# Substitutions in a minibinder against a Clostridium immunity protein

The target was an Immunity protein 63 domain-containing protein from Clostridium.

Target sequence: MNTIQELEAWLVKNCYSFQELTIGHHFAPEGIVIEEDGNRFNWCYSERGNKRILKSFDSEKELVDYAMDQLTADKWYKAHIIAFTFDEEKIKELEAYLSERKIGYERNDIPNYTKGRPAYRIFVFGCDIKKTEHLKARYMYA

Starting binder sequence: MTKKEQAEELLKRLKKQMEEIDEVLEEDPLSKEAIQLYKNFLDDLMKFYKLAKETDDEELKKAYDIIEPHFDIVRIMLQ

Computed backbone of the complex, before any changes:
């Protein structure tokens, strides 16, 4: 894998969410930016309209190798939310459903969401989104 | 209008959109209408960030924290 375009295609094939990753034709308002800028190849972080270069490489392959290492080392780059709710019983119901089907998932609750209420969230990883996307209708803010 | 005034108008619109987002999240958070609202909100927010940065106005930048919870949820809904 030698190019940003090949990396982007690989990320799509492996069901990355692009929620916090800008690469090629995928744009995220904040997060990691993988880019070519003149004769430099940059791994950047963007937040609130500000971009910082975190690593800069002379070759596209060096950037792609670095990005592959980073993006595969942390499963949260391929996390997909399937539940966002204030209803603890709904979250327990979904956990039981996923466990019965041996689908890997993680809770990532926000203890003080709007008006001090906890918001309960469940994420699945990678291509398990294809098996679970239909669940969003019941568990996203229900 | 000045850039500051444009930013203030955008902020007013963003606050109204946040109320609308709360409503669609209760009703049908994945409807076509909800998705379009999230997209419009993100577009307006990106313009607001640019104007707030260009004006270097500290009062406008305080709005970032007010907006942050809705920004987070909209990003998630649009993935």
């Amino acid at each position: 894998m030698n190019t940003i375009q090949e990396l982007e295609a690989w990320l799509v094939k492996n069901c990355y969410s692009f929620q916090e990753l800008t690469i090629g034709h995928h744009f995220a308002p904040e997060g990691i930016v993988i880019e070519e800028d003149g004769n430099r190849f940059n791994w950047c972080y963007s937040e609130r309209g500000n971009k910082r270069i975190l690593k800069s490489f002379d070759s596209e392959k060096e950037l792609v190798d670095y990005a592959m290492d980073q993006l595969t080392a942390d499963k949260w780059y391929k996390a997909h939310i399937i539940a966002f709710t204030f209803d603890e019983e709904k979250i327990k119901e979904l956990e039981a459903y996923l466990s019965e089907r041996k689908i890997g998932y993680e809770r990532n609750d926000i203890p003080n969401y709007t008006k001090g209420r906890p918001a309960y969230r469940i994420f699945v990883f990678g291509c398990d989104i294809k098996k679970t996307e239909h669940l969003k209708a019941r568990y996203m803010y229900a | 209008m000045t850039k500051k005034e444009q930013a203030e108008e955008l902020l007013k619109r963003l606050k109204k959109q946040m109320e609308e987002i709360d409503e669609v999240l209760e009703e049908d958070p994945l409807s076509k209408e909800a998705i379009q609202l999230y997209k419009n909100f993100l577009d307006d927010l990106m313009k607001f960030y640019k104007l707030a940065k260009e004006t270097d106005d500290e009062e406008l930048k305080k709005a970032y924290d007010i907006i942050e919870p809705h920004f987070d949820i909209v990003r998630i809904m649009l993935q």

Every structure and outcome here was computed, and no binding was measured.

## The binder's helices and loops

Step 1, L42Y/F71L/I73V, weakened the modelled interaction. It added a larger, more polar side chain to the binder's helix 2 and trimmed two hydrophobic ones in helix 3. Neither the variant nor the starting design could be placed reliably on the target, so contacts offered no explanation. The starting design remained the template, the best design so far and the one on which the next substitutions were made.

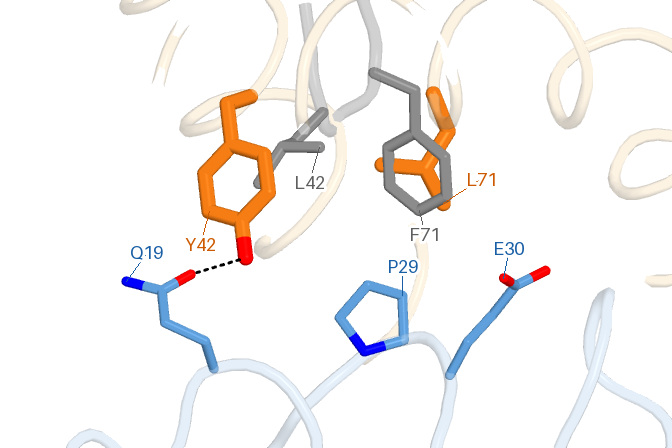
F71L and L42Y are shown near target Gln19, Pro29 and Glu30, with old side chains in gray, new ones in orange and target residues in blue. Dashes in these pictures mark polar contacts in a single prediction; some don't hold up in repeat predictions, and the text doesn't count them.

In step 2, K53Q/D65E/P69Y also gave a weaker predicted interaction. Helix 2 lost a positive charge, while helix 3 gained a longer acid and an aromatic ring in place of proline. The binder's position stayed uncertain, and the template was kept.

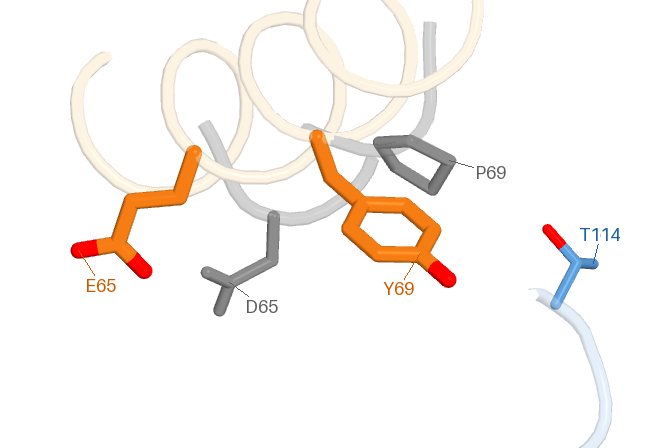
D65E and P69Y appear with target Thr114, the old binder overlaid on the new pose.

With E68K/P69V in step 3, the modelled interaction was again weaker. These neighboring substitutions reversed a charge and removed a proline in helix 3. No dependable binding geometry emerged, and both were dropped.

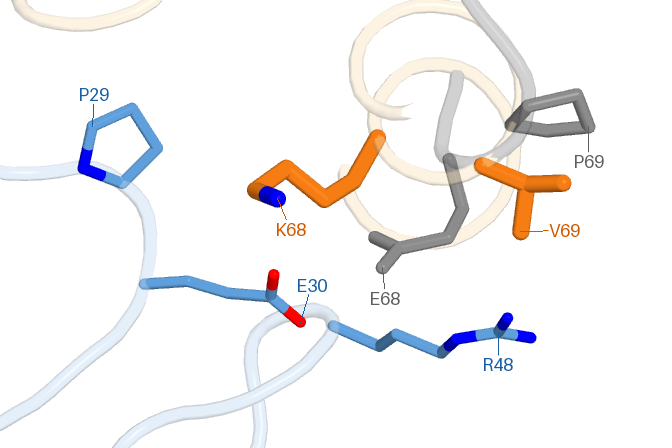
E68K and P69V are drawn with target Pro29, Glu30 and Arg48, the old binder overlaid on the new pose.

Step 4, D65S/Q79I, lowered the predicted strength of binding. It removed an acid from helix 3 and made the binder's last residue hydrophobic. Without a trustworthy model of the complex, the loss could not be traced to either, and the template stood.

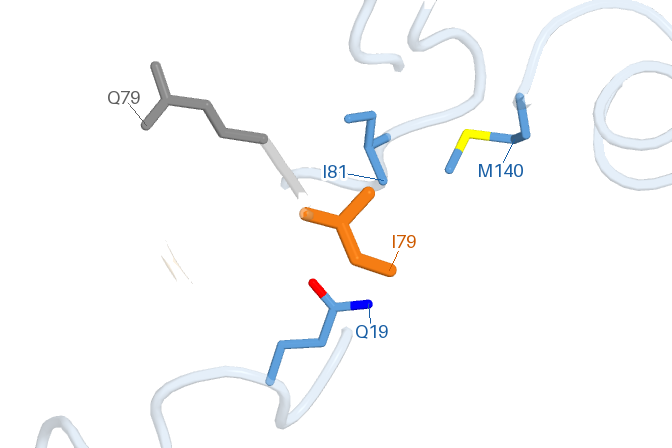
Q79I is shown with target Gln19, Ile81 and Met140, the old binder overlaid on the new pose.

The modelled interaction weakened in step 5 with L30E/Y49L/Q79H. An acid entered the loop after helix 1, helix 2 lost an aromatic ring, and histidine took the terminal position. Placement was still unresolved, and none of these was retained.

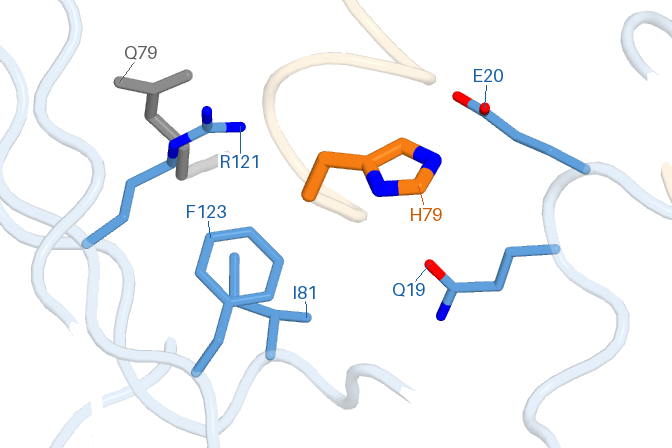
Q79H appears with target Gln19, Glu20, Ile81, Arg121 and Phe123, the old binder overlaid on the new pose.

Step 6, M46Y/I76K/M77E, was likewise predicted to bind more weakly and was set aside. Besides adding a ring to helix 2, it turned two hydrophobic residues of helix 3 into charged ones. Charges are costly to bury, but no reliable complex showed whether that mattered here.

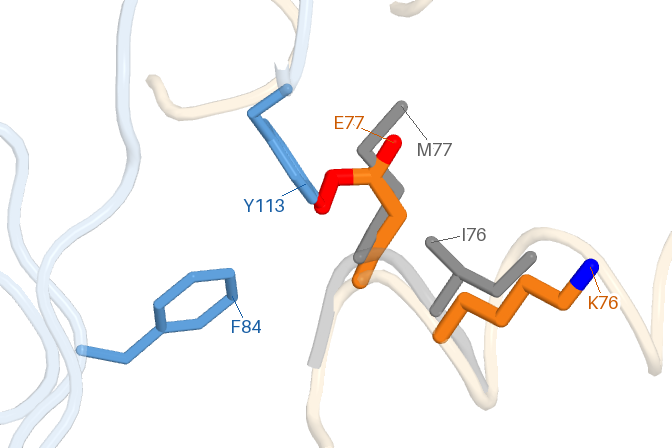
M77E and I76K are drawn with target Phe84 and Tyr113, the old binder overlaid on the new pose.

In step 7, L25Y/P29E/R75L produced a weaker modelled interaction. It enlarged a side chain in helix 1, exchanged the binder's loop proline for an acid and removed a positive charge from helix 3. There were no dependable contacts to interpret, and the template was unchanged.

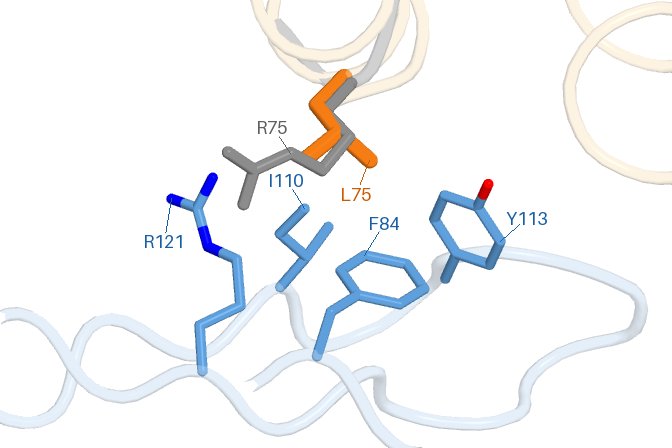
R75L is shown with target Phe84, Ile110, Tyr113 and Arg121, the old binder overlaid on the new pose.

Step 8, L25E/E68P, weakened the predicted interaction too and was discarded. It put a charge in helix 1 and a proline in helix 3. Proline lacks the backbone NH that a helix uses for hydrogen bonding, so it may have disturbed the fold, although the uncertain model could not establish this.

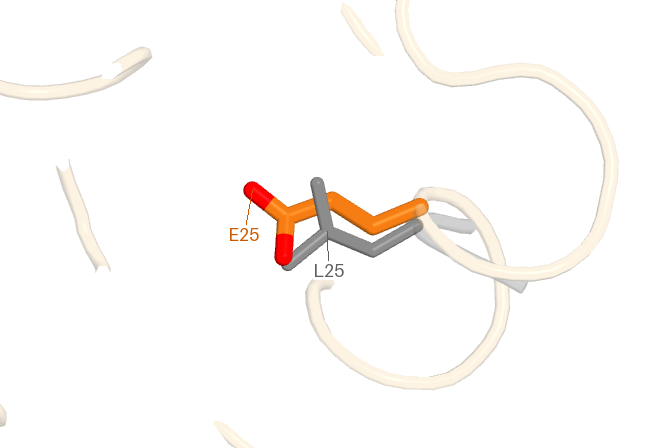
L25E appears with the old binder overlaid on the new pose, and no target residue lies close enough to be drawn.

## The target surface around Pro29 and Asn50

Step 9, K53Q/R75N, strengthened the modelled interaction and became the template. Two positively charged side chains gave way to neutral amides, and the binder now took up a well-defined position. Gln53 in helix 2 formed a hydrogen bond to target Asn50, a natural pairing because amides both donate and accept such bonds. Asn75 in helix 3 only grazed target Pro29. K53Q had also been part of the weaker variant in step 2, so it did not guarantee a gain, and neither substitution could be credited alone.

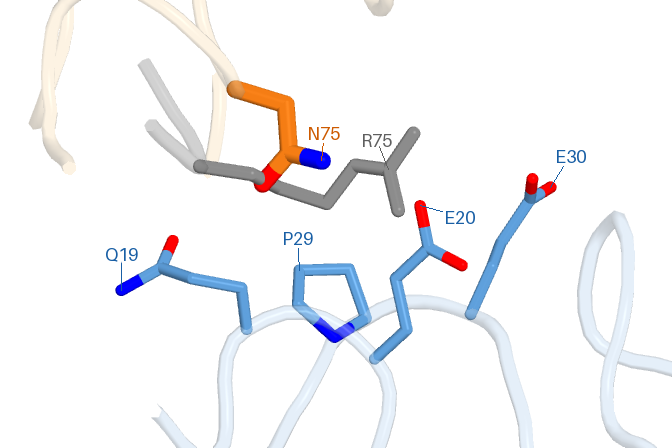
R75N is drawn with target Gln19, Glu20, Pro29 and Glu30.

## The target surface around Phe84, Tyr113 and Arg48

In step 10, L25A/I76N made the predicted interaction weaker. In the template, binder Ile76 rested against target Phe84, while binder Leu25 lightly brushed target Thr114 and Arg117. The variant had no reliable placement and was dropped. A small polar asparagine is a poor partner for a phenyl ring, so lost hydrophobic packing was a plausible cause, though the shortening of Leu25 could also have contributed.

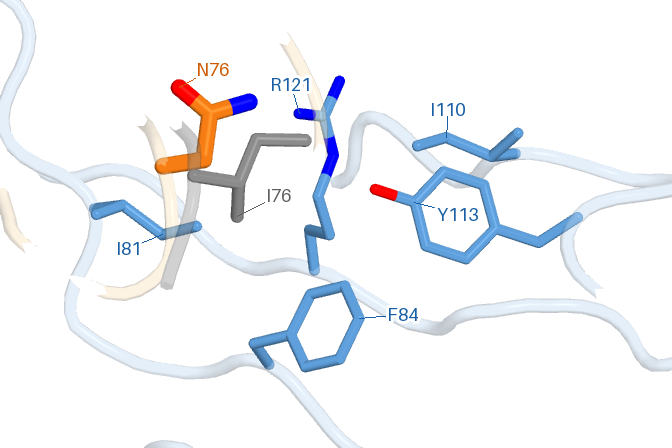
I76N is shown with target Ile81, Phe84, Ile110, Tyr113 and Arg121, the variant overlaid on the earlier design's pose.

Step 11, E26M/D65Y/I73P, left the modelled interaction much weaker. Binder Glu26 had formed salt bridges with target Lys115 and Arg117, binder Asp65 had paired with target Arg48, and binder Ile73 had made slight contact with target Tyr113. The substitutions removed both acids and put proline into helix 3. Lost charge pairing, a distorted helix or both could explain why the complex was no longer well defined. The step 9 template was kept.

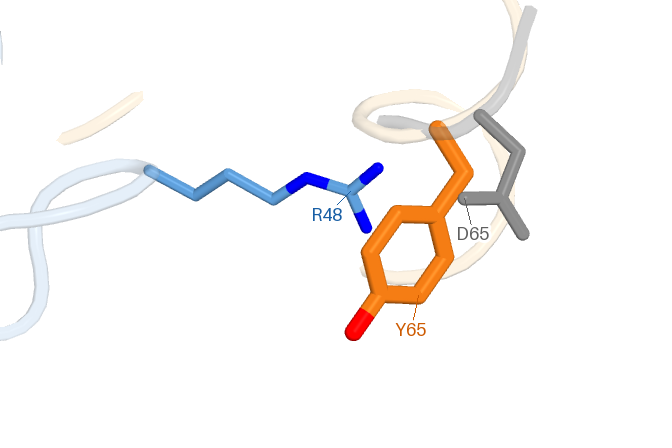
D65Y appears with target Arg48, the variant overlaid on the earlier design's pose.

## The target loops bearing Glu30 and Gly49

With Y49P/F71Y in step 12, predicted binding weakened. Binder Tyr49 had lain against target Arg48 and Gly49, where glycine's lack of a side chain can let a flat ring approach the backbone. Binder Phe71 had packed against target Pro29 and Glu30. Proline removed the first ring and may have bent helix 2, while tyrosine added a hydroxyl to the second. The variant could not be positioned with confidence and was not carried forward.

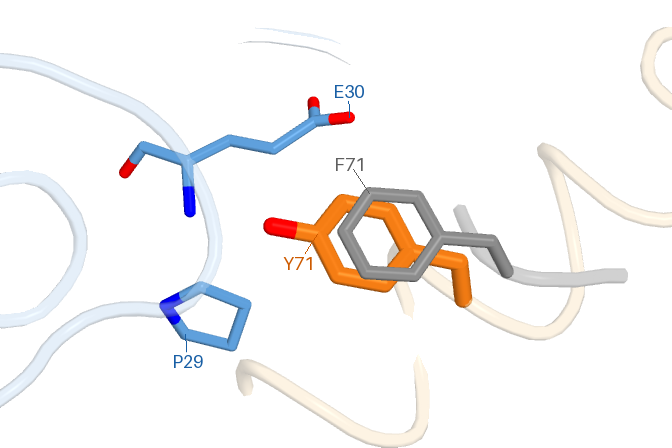
F71Y is drawn with target Pro29 and Glu30.

Step 13, L42F/D72M, sharply weakened the modelled interaction and was also dropped. Binder Leu42 had packed against target Pro29, whereas binder Asp72 had no consistent partner on the target. After the change, the binder's placement became uncertain. Phenylalanine may have been too bulky for the leucine's space, which would fit the weaker variant carrying L42Y in step 1, but neither ring was tested alone.

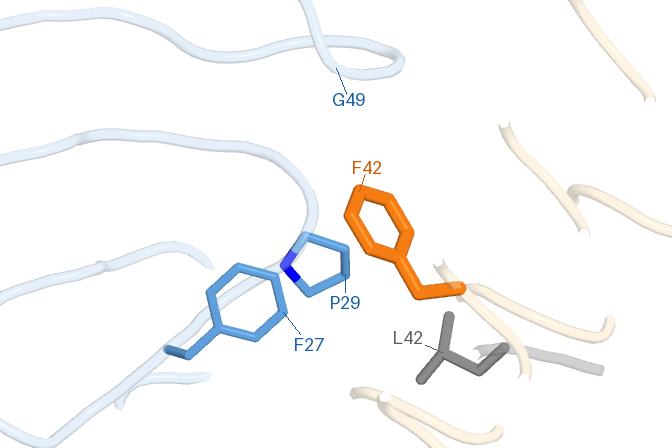
L42F is shown with target Phe27, Pro29 and Gly49.

## The target surface from Gln19 to Phe84

In step 14, L25M/N75K/I76M made the modelled interaction stronger. Where binder Asn75 had scarcely reached target Pro29, Lys75 packed against it and formed a salt bridge with target Glu30. Lysine suited this site because it has a hydrocarbon stem for the proline ring and a charged tip for the acid. Binder Met76 kept the contact that isoleucine had made with target Phe84 and also reached Ile81, presumably helped by its longer, flexible chain. Binder Met25 packed against Phe84 too, replacing leucine's slight contacts with target Thr114 and Arg117.

Elsewhere, the backbone of binder Pro69 gained a hydrogen bond to target Tyr113, and binder Gln79 gained one to the backbone of target Ile81. The substitutions entered the template together, their separate contributions unknown.

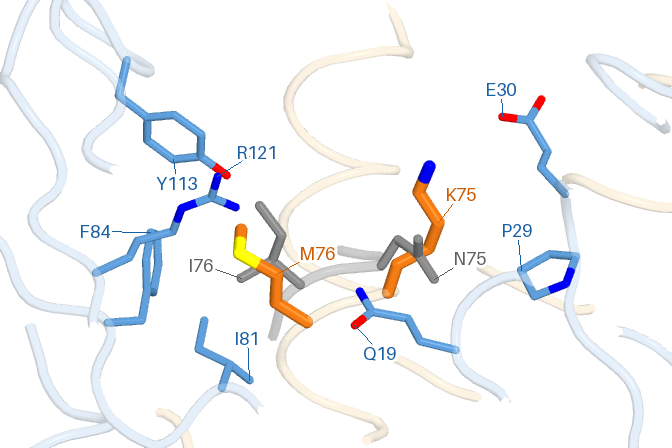
I76M and N75K appear with target Gln19, Pro29, Glu30, Ile81, Phe84, Tyr113 and Arg121.

Step 15, Y64L/F71K/Q79Y, gave a much stronger predicted interaction and became the template. Binder Leu64 packed against target Arg48, as the tyrosine had. Binder Lys71 gave up phenylalanine's contact with target Pro29, but still lay against Glu30 and now formed a salt bridge with it. At the binder's terminus, Gln79 had hydrogen-bonded to target Gln19 and the backbone of Ile81. Tyr79 instead packed against target Phe18, Gln19 and Pro29 and hydrogen-bonded to the backbone of Phe27, a site suited to a broad ring with a polar tip.

Other contacts shifted as well. Binder Met25 moved from target Phe84 to Tyr141, binder Tyr49 and Gln53 gained packing against target Gly49, and binder Pro69 and Ile73 lost their contacts with target Tyr113. The new salt bridge and the terminal ring probably outweighed these losses, although neither was isolated.

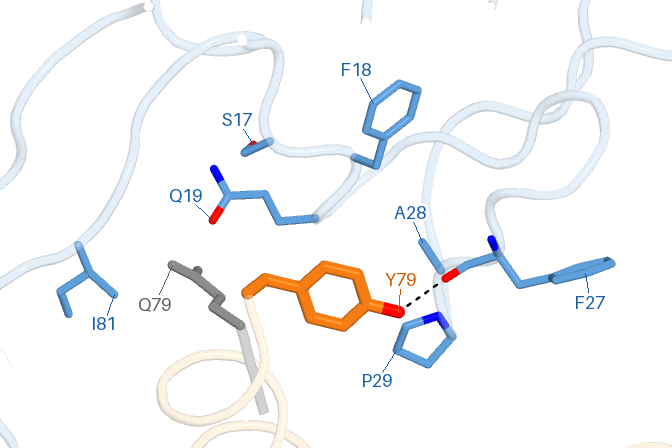
Q79Y is drawn with target Ser17, Phe18, Gln19, Phe27, Ala28, Pro29 and Ile81.

## The target surface around Arg48 and Met140

With Y49R/E68D/M77F in step 16, the modelled interaction became far weaker. Binder Tyr49 had covered target Arg48 and Gly49, and binder Met77 had packed against target Met140. Binder Glu68 had formed a salt bridge with Arg48, despite lying near the like-charged target Glu30. The variant lost its well-defined placement and was discarded. Arg49 may have been repelled by target Arg48, the shorter Asp68 may have fallen short of it, and the rigid Phe77 may have fitted poorly against Met140.

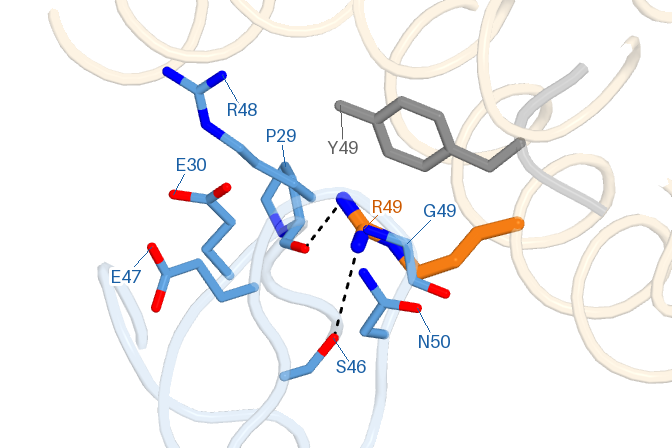
Y49R is shown with target Pro29, Glu30, Ser46, Glu47, Arg48, Gly49 and Asn50.

## The whole interface

The best design was the template from step 15, which differed from the start by L25M/K53Q/Y64L/F71K/R75K/I76M/Q79Y. It had a confidently modelled interface and was predicted to bind far more strongly than the starting design.

Final binder sequence: MTKKEQAEELLKRLKKQMEEIDEVMEEDPLSKEAIQLYKNFLDDLMKFYKLAQETDDEELKKALDIIEPHKDIVKMMLY

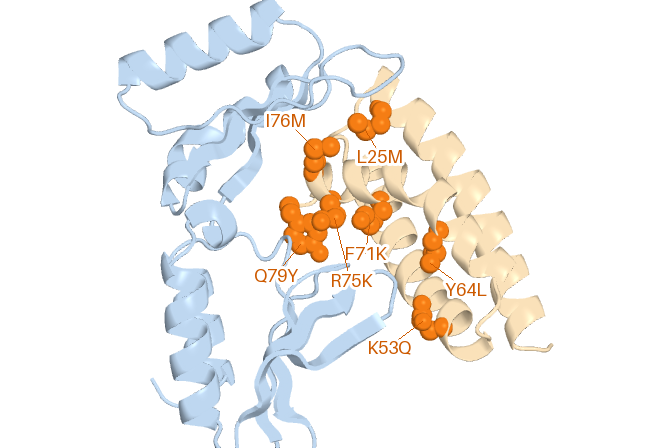
The final complex is shown with the target in pale blue, the binder in pale orange and the side chains that differ from the start as orange spheres.

The predictions favored a binder that surrounded target Pro29 with packing groups and offered positive charge to the nearby acids. Binder Leu42, Met46, Lys75 and Tyr79 enclosed the proline. Lys71 and Lys75 paired with target Glu30, and Lys75 also reached Glu20. At position 79, the favored residue was tyrosine, able both to pack near target Phe18 and to hydrogen-bond to the backbone of Phe27.

Around target Arg48, the models favored acids at binder positions 65 and 68, a tyrosine at 49 and a hydrophobic side chain at 64. Binder Gln53 ended up hydrogen-bonded to that arginine's backbone. Flexible methionines suited the hydrophobic patches, with binder Met76 on target Ile81 and Phe84, Met77 on Met140, and Met25 on Tyr141. The binder's Pro29 and Leu30 added packing against target Tyr141 and Lys136, respectively.

The predictions disfavored variants with new prolines in the helices, aromatic rings at binder position 42, polar or charged residues at 76, or replacements for Tyr49, Asp65, Glu68 or Met77. Because every step combined substitutions, these preferences were inferences from groups of changes, and none was established for a single residue.